# Editing an antibody against an AlpA family regulator

An arginine sits where a helix of this target gives way to a loop, offering a positive charge at its tip and a long stem to pack against. The target is an AlpA family transcriptional regulator from Micromonosporaceae, possibly a single domain of it, and the binder is an antibody Fv. Every structure and outcome here is an in silico prediction, with binding judged from a modelled interface and never measured.

Target: MRLVALSDIAEMLGGVSRTRATEITNRATFPAPIDTVASGRVRVWARADVEAWIRAHRPSQRVDEQ

Starting design: VH: EVQLVESGGGLVQPGGSLRLSCAASGYTFTHLYTHWVRQAPGKGLEWVGMIDPASGGTRFNPNFKDRFTISADTSKNTAYLQMNSLRAEDTAVYYCATSGKGPTDKFYWGQGTLVTVSS VL: DIQMTQSPSSLSASVGDRVTITCKSSQSIYDDDFGKNFLAWYQQKPGKAPKLLIYWASKLQSGVPSRFSGSGSGTDFTLTISSLQPEDFATYYCQQYYIYPWTFGQGTKVEIK

Predicted starting complex, target first:
């Protein structure tokens, strides 16, 4: 299983800012993180869950970034 | 019929620990998120955190720092709230509640369990 | 975090009155992808759990009387009770569930006059 953290998700979303990635990953529709590392300071997600979310929820990614 | 039943509340001294249980029935436990929400006497509602029972993934209100953890046992259809280093301000009725994944919102609530933190 | 501000904090009303409660979020809770406002309204009576009245800002929960309605979009939302009944004296809360953490309004207590 490949894991991703917030900075990886920001790149997967098309290079959005840390602030934008934080907002998106905190949405109720976004998958819950599956673990934390660095003594609970860093949330991690399954890459496959994030990719599935992007495929399902961001077909019009430019609309969300404008 | 969906039911959520909280248990494990009671009187505990400051600095103590307590584990609350949320027993779920009437739905597929892994299909909904399970949340903990608390209400101090005479006060409003405060979200504590949640778990996805399917993955074990959790989210927490930052206000609770690292004192609380949430887990689930899918074989018992039960979620747990472990509370450590309890303080007087943690005195509240603790509810479990559900929500749907995605746009479906299945908001079911238990009746709550009272936690009193007092000398 | 998204802060939810309700007004008024309390009101006194008579049976049959039209009651309006407002709720304002500190930022938009409308999700473009789903086309929905992630706002719920709850009724709570003393010693009882919150009871869901409305979700998606305006969708009436099954079993809730049609005198309850919700409106608004983005940051400004309203719960309306068209003709107050004796069983409607309670505290009402709005809640956003768009961005974690969930946050609730401070509540509006509706009292009999």
């Amino acid at each position: 299983m490949r894991l991703v953290a917030l900075s990886d998700i920001a790149e997967m979303l098309g290079g959005v800012s840390r602030t934008r990635a934080t907002e998106i990953t905190n949405r109720a529709t976004f998958p819950a993180p599956i673990d934390t590392v660095a003594s609970g300071r860093v949330r991690v997600w399954a890459r496959a869950d994030v990719e599935a979310w992007i495929r399902a929820h961001r077909p019009s990614q430019r609309v969300d970034e404008q | 019929e969906v039911q959520l039943v909280e248990s494990g509340g009671g009187l505990v001294q400051p600095g103590g620990s307590l584990r609350l249980s949320c027993a779920a029935s009437g739905y597929t436990f892994t299909h909904l998120y399970t949340h903990w929400v608390r209400q101090a006497p005479g006060k409003g509602l405060e979200w504590v955190g949640m778990i996805d029972p399917a993955s074990g993934g959790t989210r927490f209100n930052p206000n609770f720092k690292d004192r609380f953890t949430i887990s689930a046992d899918t074989s018992k259809n039960t979620a747990y709230l472990q509370m450590n280093s309890l303080r007087a301000e943690d005195t509240a009725v603790y509810y479990c509640a559900t929500s749907g994944k995605g746009p479906t919102d299945k908001f079911y609530w238990g009746q709550g369990t009272l936690v009193t933190v007092s000398s | 975090d998204i802060q939810m501000t309700q007004s008024p904090s309390s009101l006194s009303a008579s049976v049959g009155d039209r009651v309006t409660i407002t709720c304002k979020s500190s930022q938009s809770i409308y999700d473009d992808d789903f086309g929905k406002n992630f706002l719920a309204w709850y009724q709570q009576k003393p010693g009882k759990a919150p009871k869901l009245l409305i979700y998606w800002a305006s969708k009436l929960q099954s079993g809730v009387p049609s005198r309850f309605s919700g409106s608004g979009s983005g940051t400004d939302f309203t719960l309306t009770i068209s003709s107050l009944q004796p069983e409607d004296f309670a505290t009402y809360y709005c809640q956003q569930y768009y961005i974690y953490p969930w946050t609730f309004g401070q509540g509006t207590k509706v009292e009999i006059k």

Numbering runs sequentially along each chain. Antibody residues carry VH or VL, and unprefixed residues belong to the target.

That arginine is R27. In the starting design, CDR-L3 lay along N26, R27 and A28, CDR-L1 covered T29 and H57, and CDR-H2 held the backbone around P31 and P33. A script chose the edits, making each candidate from the running best.

## Candidate 1: VH G57→S, T58→I, G102→R and VL D33→E

In CDR-H2, VH G57 grazed A32, P33 and I34, while VH T58 shared a backbone hydrogen bond with P33. VH G102 in CDR-H3 brushed T29, and VL D33 in CDR-L1 rested on H57.

Together, the edits underperformed the starting design in silico. VH S57 packed on A32 and bonded to the P33 backbone, VH R102 reached H57, and VL E33 added contact with S60. VH I58, however, lacked the backbone bond. That loss may have outweighed the gains, though no single edit could be blamed.

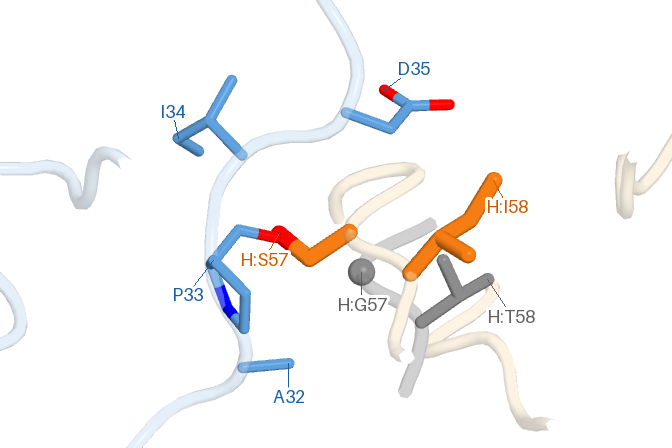
VH G57→S and T58→I beside A32, P33, I34 and D35, with old side chains in gray, new ones in orange and target residues in blue. These views use one predicted model apiece and draw its polar contacts as dashes; the text counts only contacts that most of the models share.

## Candidate 2: VH G57→T

Here the glycine that skimmed A32, P33 and I34 was replaced on its own.

The candidate underperformed badly in silico, and no reliable pose emerged. Glycine takes little room and allows backbone angles that branched threonine resists, so crowding or loop strain may have been responsible.

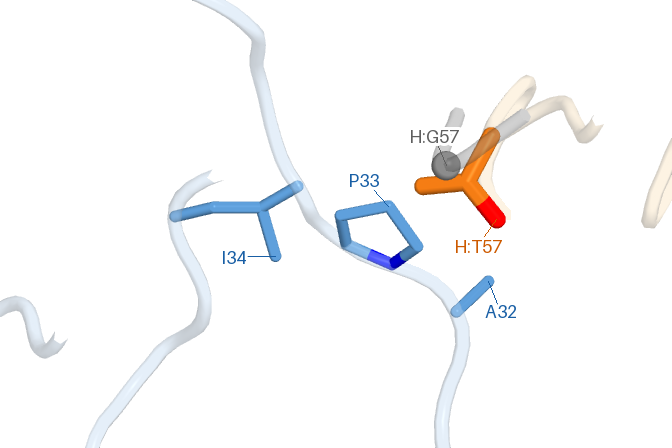
VH G57→T near A32, P33 and I34.

## Candidate 3: VH R59→S

VH R59 in CDR-H2 hydrogen-bonded to the backbone of T25, F30 and P31 and packed on P33. It also lay near the like charge of R43.

In silico, serine underperformed by a wide margin, leaving the complex without a trustworthy pose. Arginine can donate hydrogen bonds to several backbone carbonyls at once, which serine is too short to span. That anchoring apparently mattered more than any repulsion from R43.

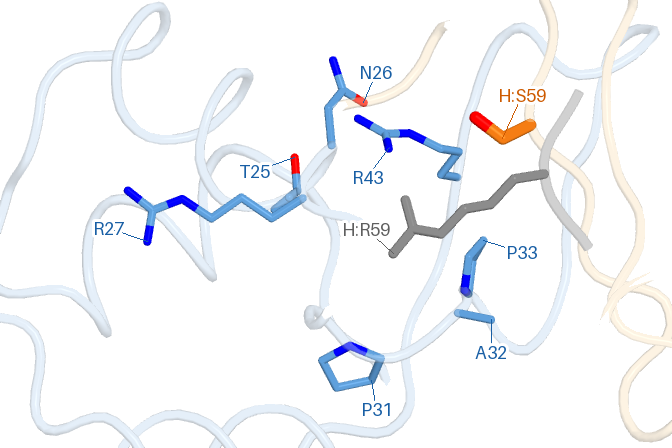
VH R59→S with T25, P31, P33 and R43 among the surrounding target residues.

## Candidate 4: VL I99→L

VL I99 in CDR-L3 lay against N26 and R27, at the end of the helix.

Leucine outperformed it in silico and became the running best. It packed on E23 and R27. Because leucine branches farther from the backbone, it probably reached the hydrocarbon stems of these charged residues more comfortably.

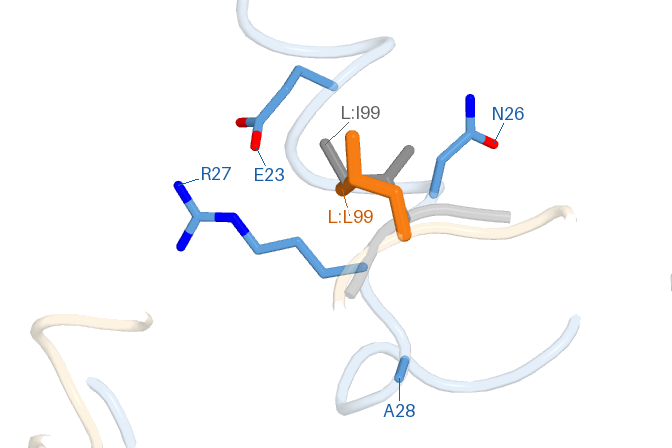
VL I99→L beside E23, N26, R27 and A28.

## Candidate 5: VH K101→V

VH K101, in CDR-H3, made only glancing contact with T29.

The edit underperformed the running best heavily in silico. Valine kept no consistent contact with the target, but so small a loss hardly explained the result. A long, charged side chain may have helped CDR-H3 hold its shape.

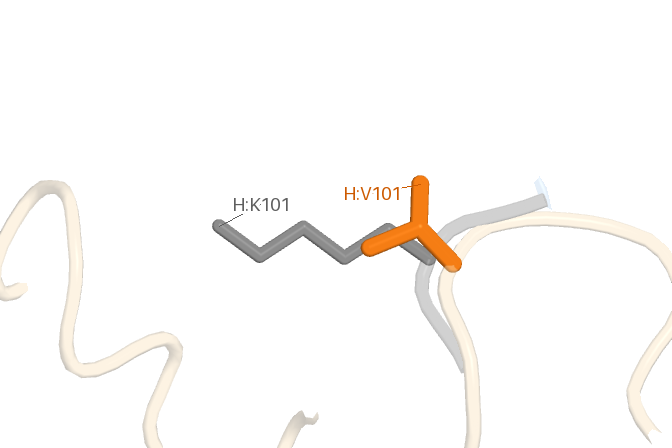
VH K101→V, with no target residue close enough to be drawn.

## Candidate 6: VL L99→Q

The recently introduced leucine, which packed on E23 and R27, was exchanged for a polar side chain.

This candidate underperformed in silico. Glutamine only brushed E23, N26, R27 and A28, suggesting that the spot favored nonpolar packing despite its charged surroundings.

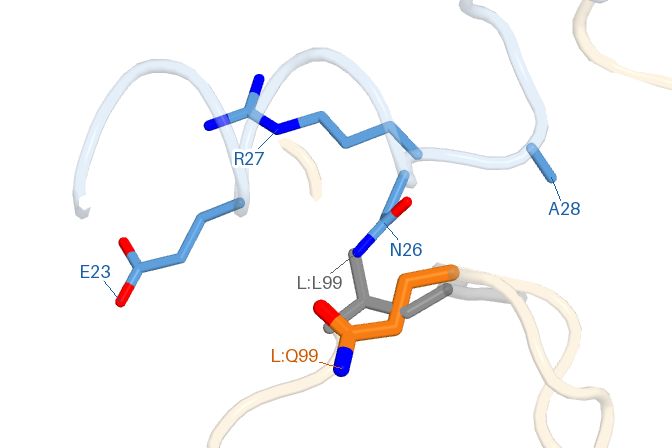
VL L99→Q near E23, N26, R27 and A28.

## Candidate 7: VH G102→N

In the running best, VH G102 had no lasting contact with the target.

With asparagine, the design outperformed its parent in silico, and the edit was carried forward. VH N102 packed on T29 and hydrogen-bonded to H57, while VH K65 lost a bond to the G40 backbone. A compact amide seemed well suited to bridging the gap to the histidine.

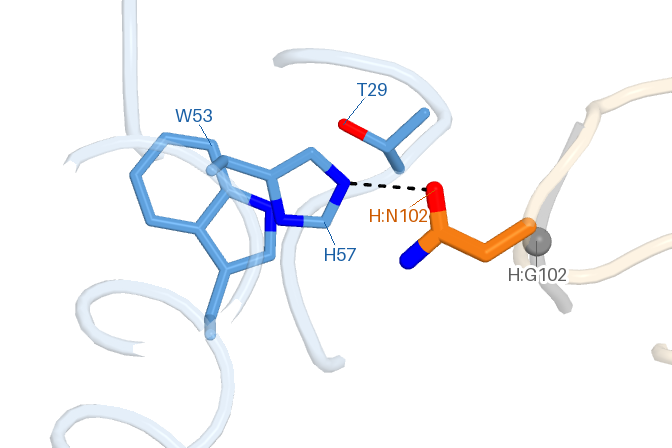
VH G102→N with T29, W53 and H57.

## Candidate 8: VL Y100→S

VL Y100 in CDR-L3 formed a backbone hydrogen bond with N26 and packed against R27 and A28.

The result underperformed sharply in silico. Serine merely grazed N26 and A28, and the backbone bond disappeared. VL F34 also came off T29 and VL L99 off E23, although VL D33 gained packing and a salt bridge with R58. The ring had probably steadied the wider interface.

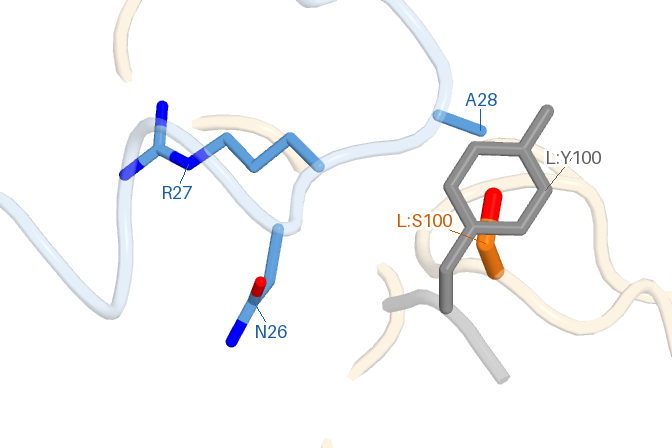
VL Y100→S beside N26, R27 and A28.

## Candidate 9: VL Y98→F

VL Y98, also in CDR-L3, hydrogen-bonded to E23 and shared a backbone bond with A28.

The two designs ran about level in silico, so tyrosine stayed. Phenylalanine gave up the E23 bond, kept the A28 bond and packed on R27. The hydroxyl appeared dispensable.

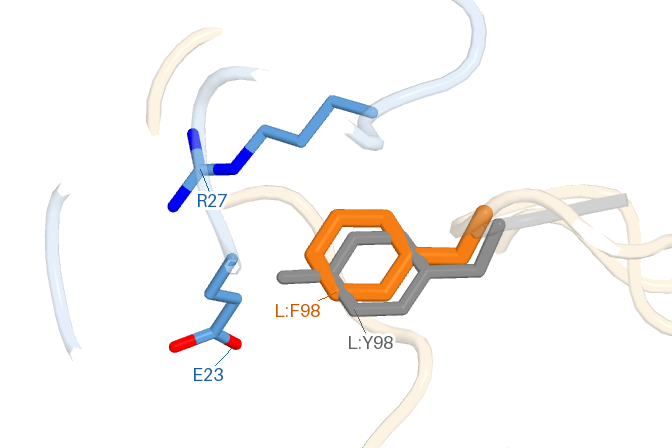
VL Y98→F near E23 and R27.

## Candidate 10: VL Y98→L

The same tyrosine, with its bonds to E23 and the A28 backbone, was changed to an aliphatic residue.

Leucine underperformed in silico. It preserved the A28 bond but showed neither tyrosine's bond to E23 nor phenylalanine's packing on R27. A flat aromatic ring was likely the useful feature.

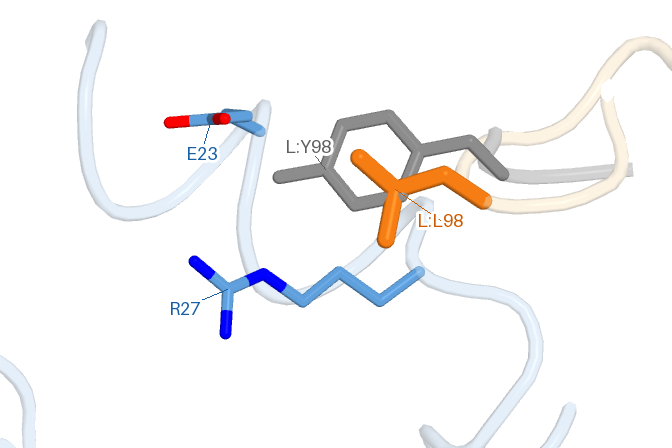
VL Y98→L near E23 and R27.

## Candidate 11: VH G57→S

This edit from candidate 1 was now made alone, at the glycine bordering A32, P33 and I34.

It underperformed the running best in silico. Serine again packed on A32 and bonded to the P33 backbone, yet VH T58 lost its own backbone bond to P33. Taken with the threonine result, this suggested that a side chain here disturbed the fit of CDR-H2.

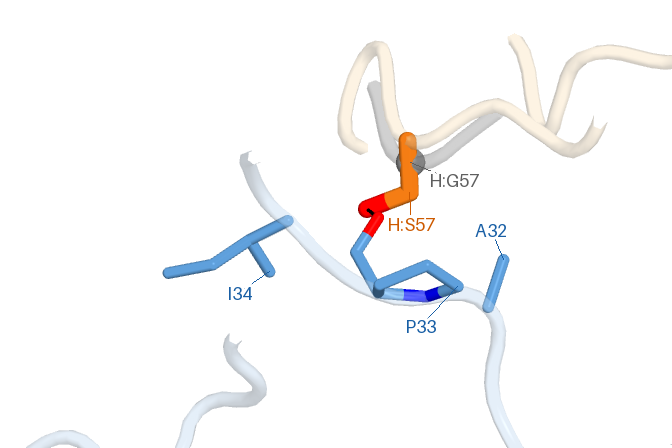
VH G57→S beside A32, P33 and I34.

## Candidate 12: VL L99→I

VL L99 by now packed on E23, N26 and R27, and this edit restored the original residue.

The reversion underperformed in silico. Isoleucine retained only N26, supporting the idea that leucine's shape mattered as well as its nonpolar character.

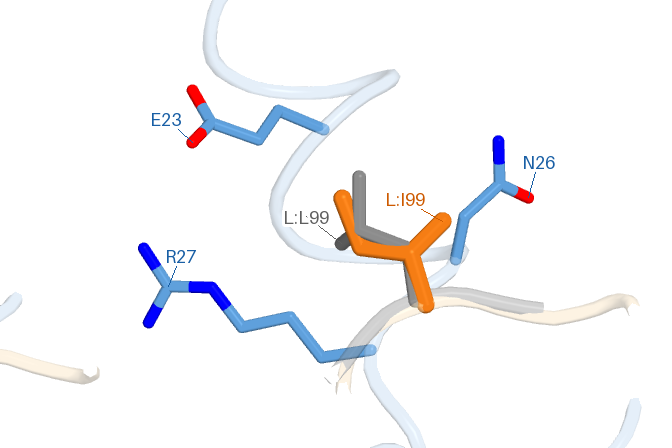
VL L99→I with E23, N26 and R27.

## Candidate 13: VL F34→E

VL F34 in CDR-L1 rested against T29 and H57.

Glutamate outperformed phenylalanine in silico, giving a new running best. It made only slight contact with T29, so direct contacts did not account for the gain. Extra negative charge may have suited a surface bearing R20, R27 and R58.

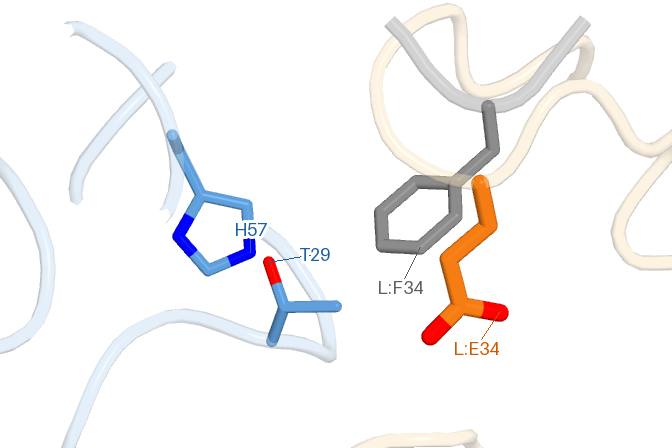
VL F34→E near T29 and H57.

## Candidate 14: VH Y33→I, K101→R and VL I29→V, Y98→F

VH Y33 in CDR-H1 brushed A28, F30 and P31, and VH K101 skimmed A28 and T29. VL I29 in CDR-L1 had no regular target contact. VL Y98 packed on and hydrogen-bonded to R27, alongside its backbone bond with A28.

The combination outperformed the running best in silico, and all four edits were kept. VH I33 and VL V29 had no stable target contacts, VH R101 grazed the same residues as lysine, and VL F98 retained the R27 packing and A28 bond.

Elsewhere, VH P103 settled on A28, VL E34 packed on T29, and VL D32 formed a salt bridge with R20, while VL D33 left H57. The loops may have reseated slightly, but the gain could not be assigned to any one edit.

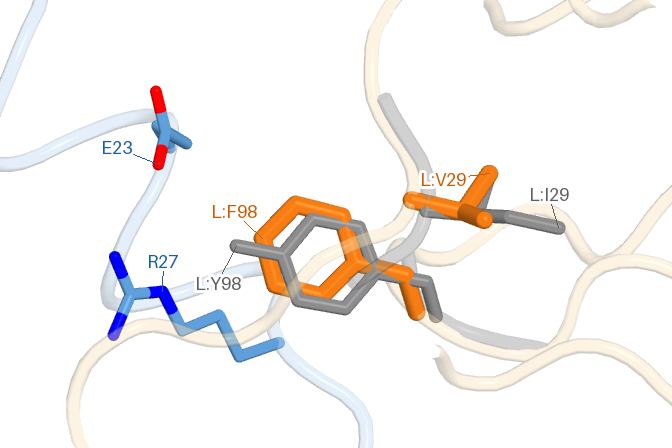
VL Y98→F and I29→V, with E23 and R27.

## Candidate 15: VH R101→L and VL D33→G, L99→F, Y100→R

VH R101 lightly touched A28 and T29. VL D33 formed salt bridges with R27 and R58 and packed on the latter. VL L99 covered E23, N26 and R27, while VL Y100 bonded to the N26 backbone and packed on R27 and A28.

In silico, this set underperformed severely and yielded no dependable pose. Removing an acid and adding an arginine near R27 may have spoiled the charge match, though the edits' separate effects were unresolved.

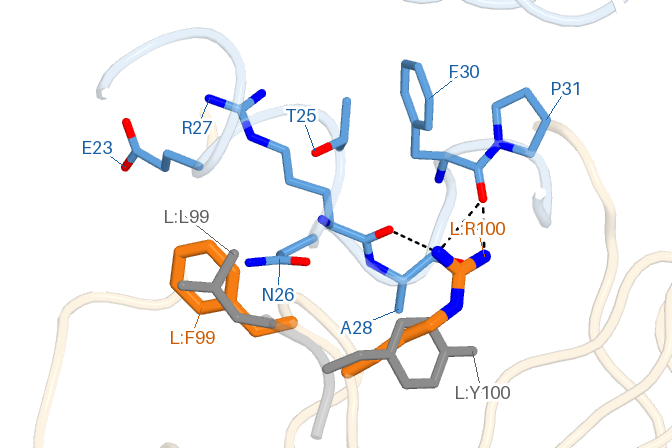
VL Y100→R and L99→F beside target residues including E23, N26, R27 and A28.

## What this target wants

Candidate 14 was the overall best, far outperforming the starting design in silico with a confidently predicted interface. It carried VH Y33→I, K101→R and G102→N, plus VL I29→V, F34→E, Y98→F and I99→L.

Final design: VH: EVQLVESGGGLVQPGGSLRLSCAASGYTFTHLITHWVRQAPGKGLEWVGMIDPASGGTRFNPNFKDRFTISADTSKNTAYLQMNSLRAEDTAVYYCATSGRNPTDKFYWGQGTLVTVSS VL: DIQMTQSPSSLSASVGDRVTITCKSSQSVYDDDEGKNFLAWYQQKPGKAPKLLIYWASKLQSGVPSRFSGSGSGTDFTLTISSLQPEDFATYYCQQYFLYPWTFGQGTKVEIK

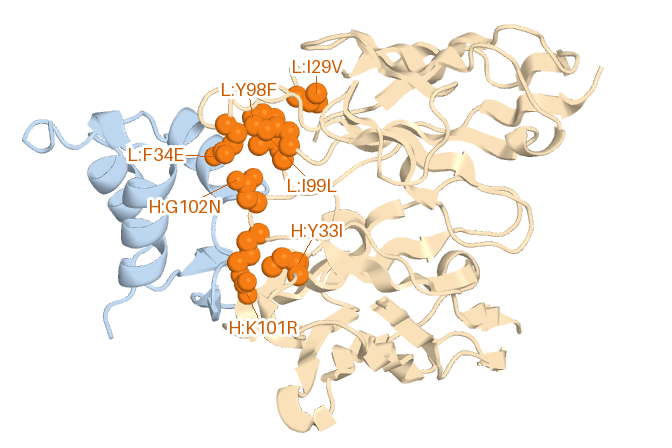
The final complex, with the target in pale blue, the binder in pale orange and side chains that differ from the start as orange spheres.

The predictions favored a CDR-L3 fitted closely around R27: an aromatic ring at VL 98, leucine at VL 99 and tyrosine at VL 100, with backbone bonds to N26 and A28. Beside it, they favored an acidic CDR-L1. In the final model, VL D31, D32 and D33 paired with R27, VL D32 also reached R20, VL D33 reached R58, and VL E34 hydrogen-bonded to H57.

In CDR-H2, the models preferred glycine at VH 57, an intact backbone bond from VH T58 to P33, and arginine at VH 59 to grip the target's backbone. In CDR-H3, they favored a long, basic residue at VH 101 and asparagine at VH 102, although the latter's early contacts were not evident in the final interface.

The changes to avoid, by these predictions, were adding a side chain at VH 57, shrinking VH R59 or VL Y100, putting valine at VH 101, removing the ring at VL 98, and trading VL L99 for a polar or beta-branched residue.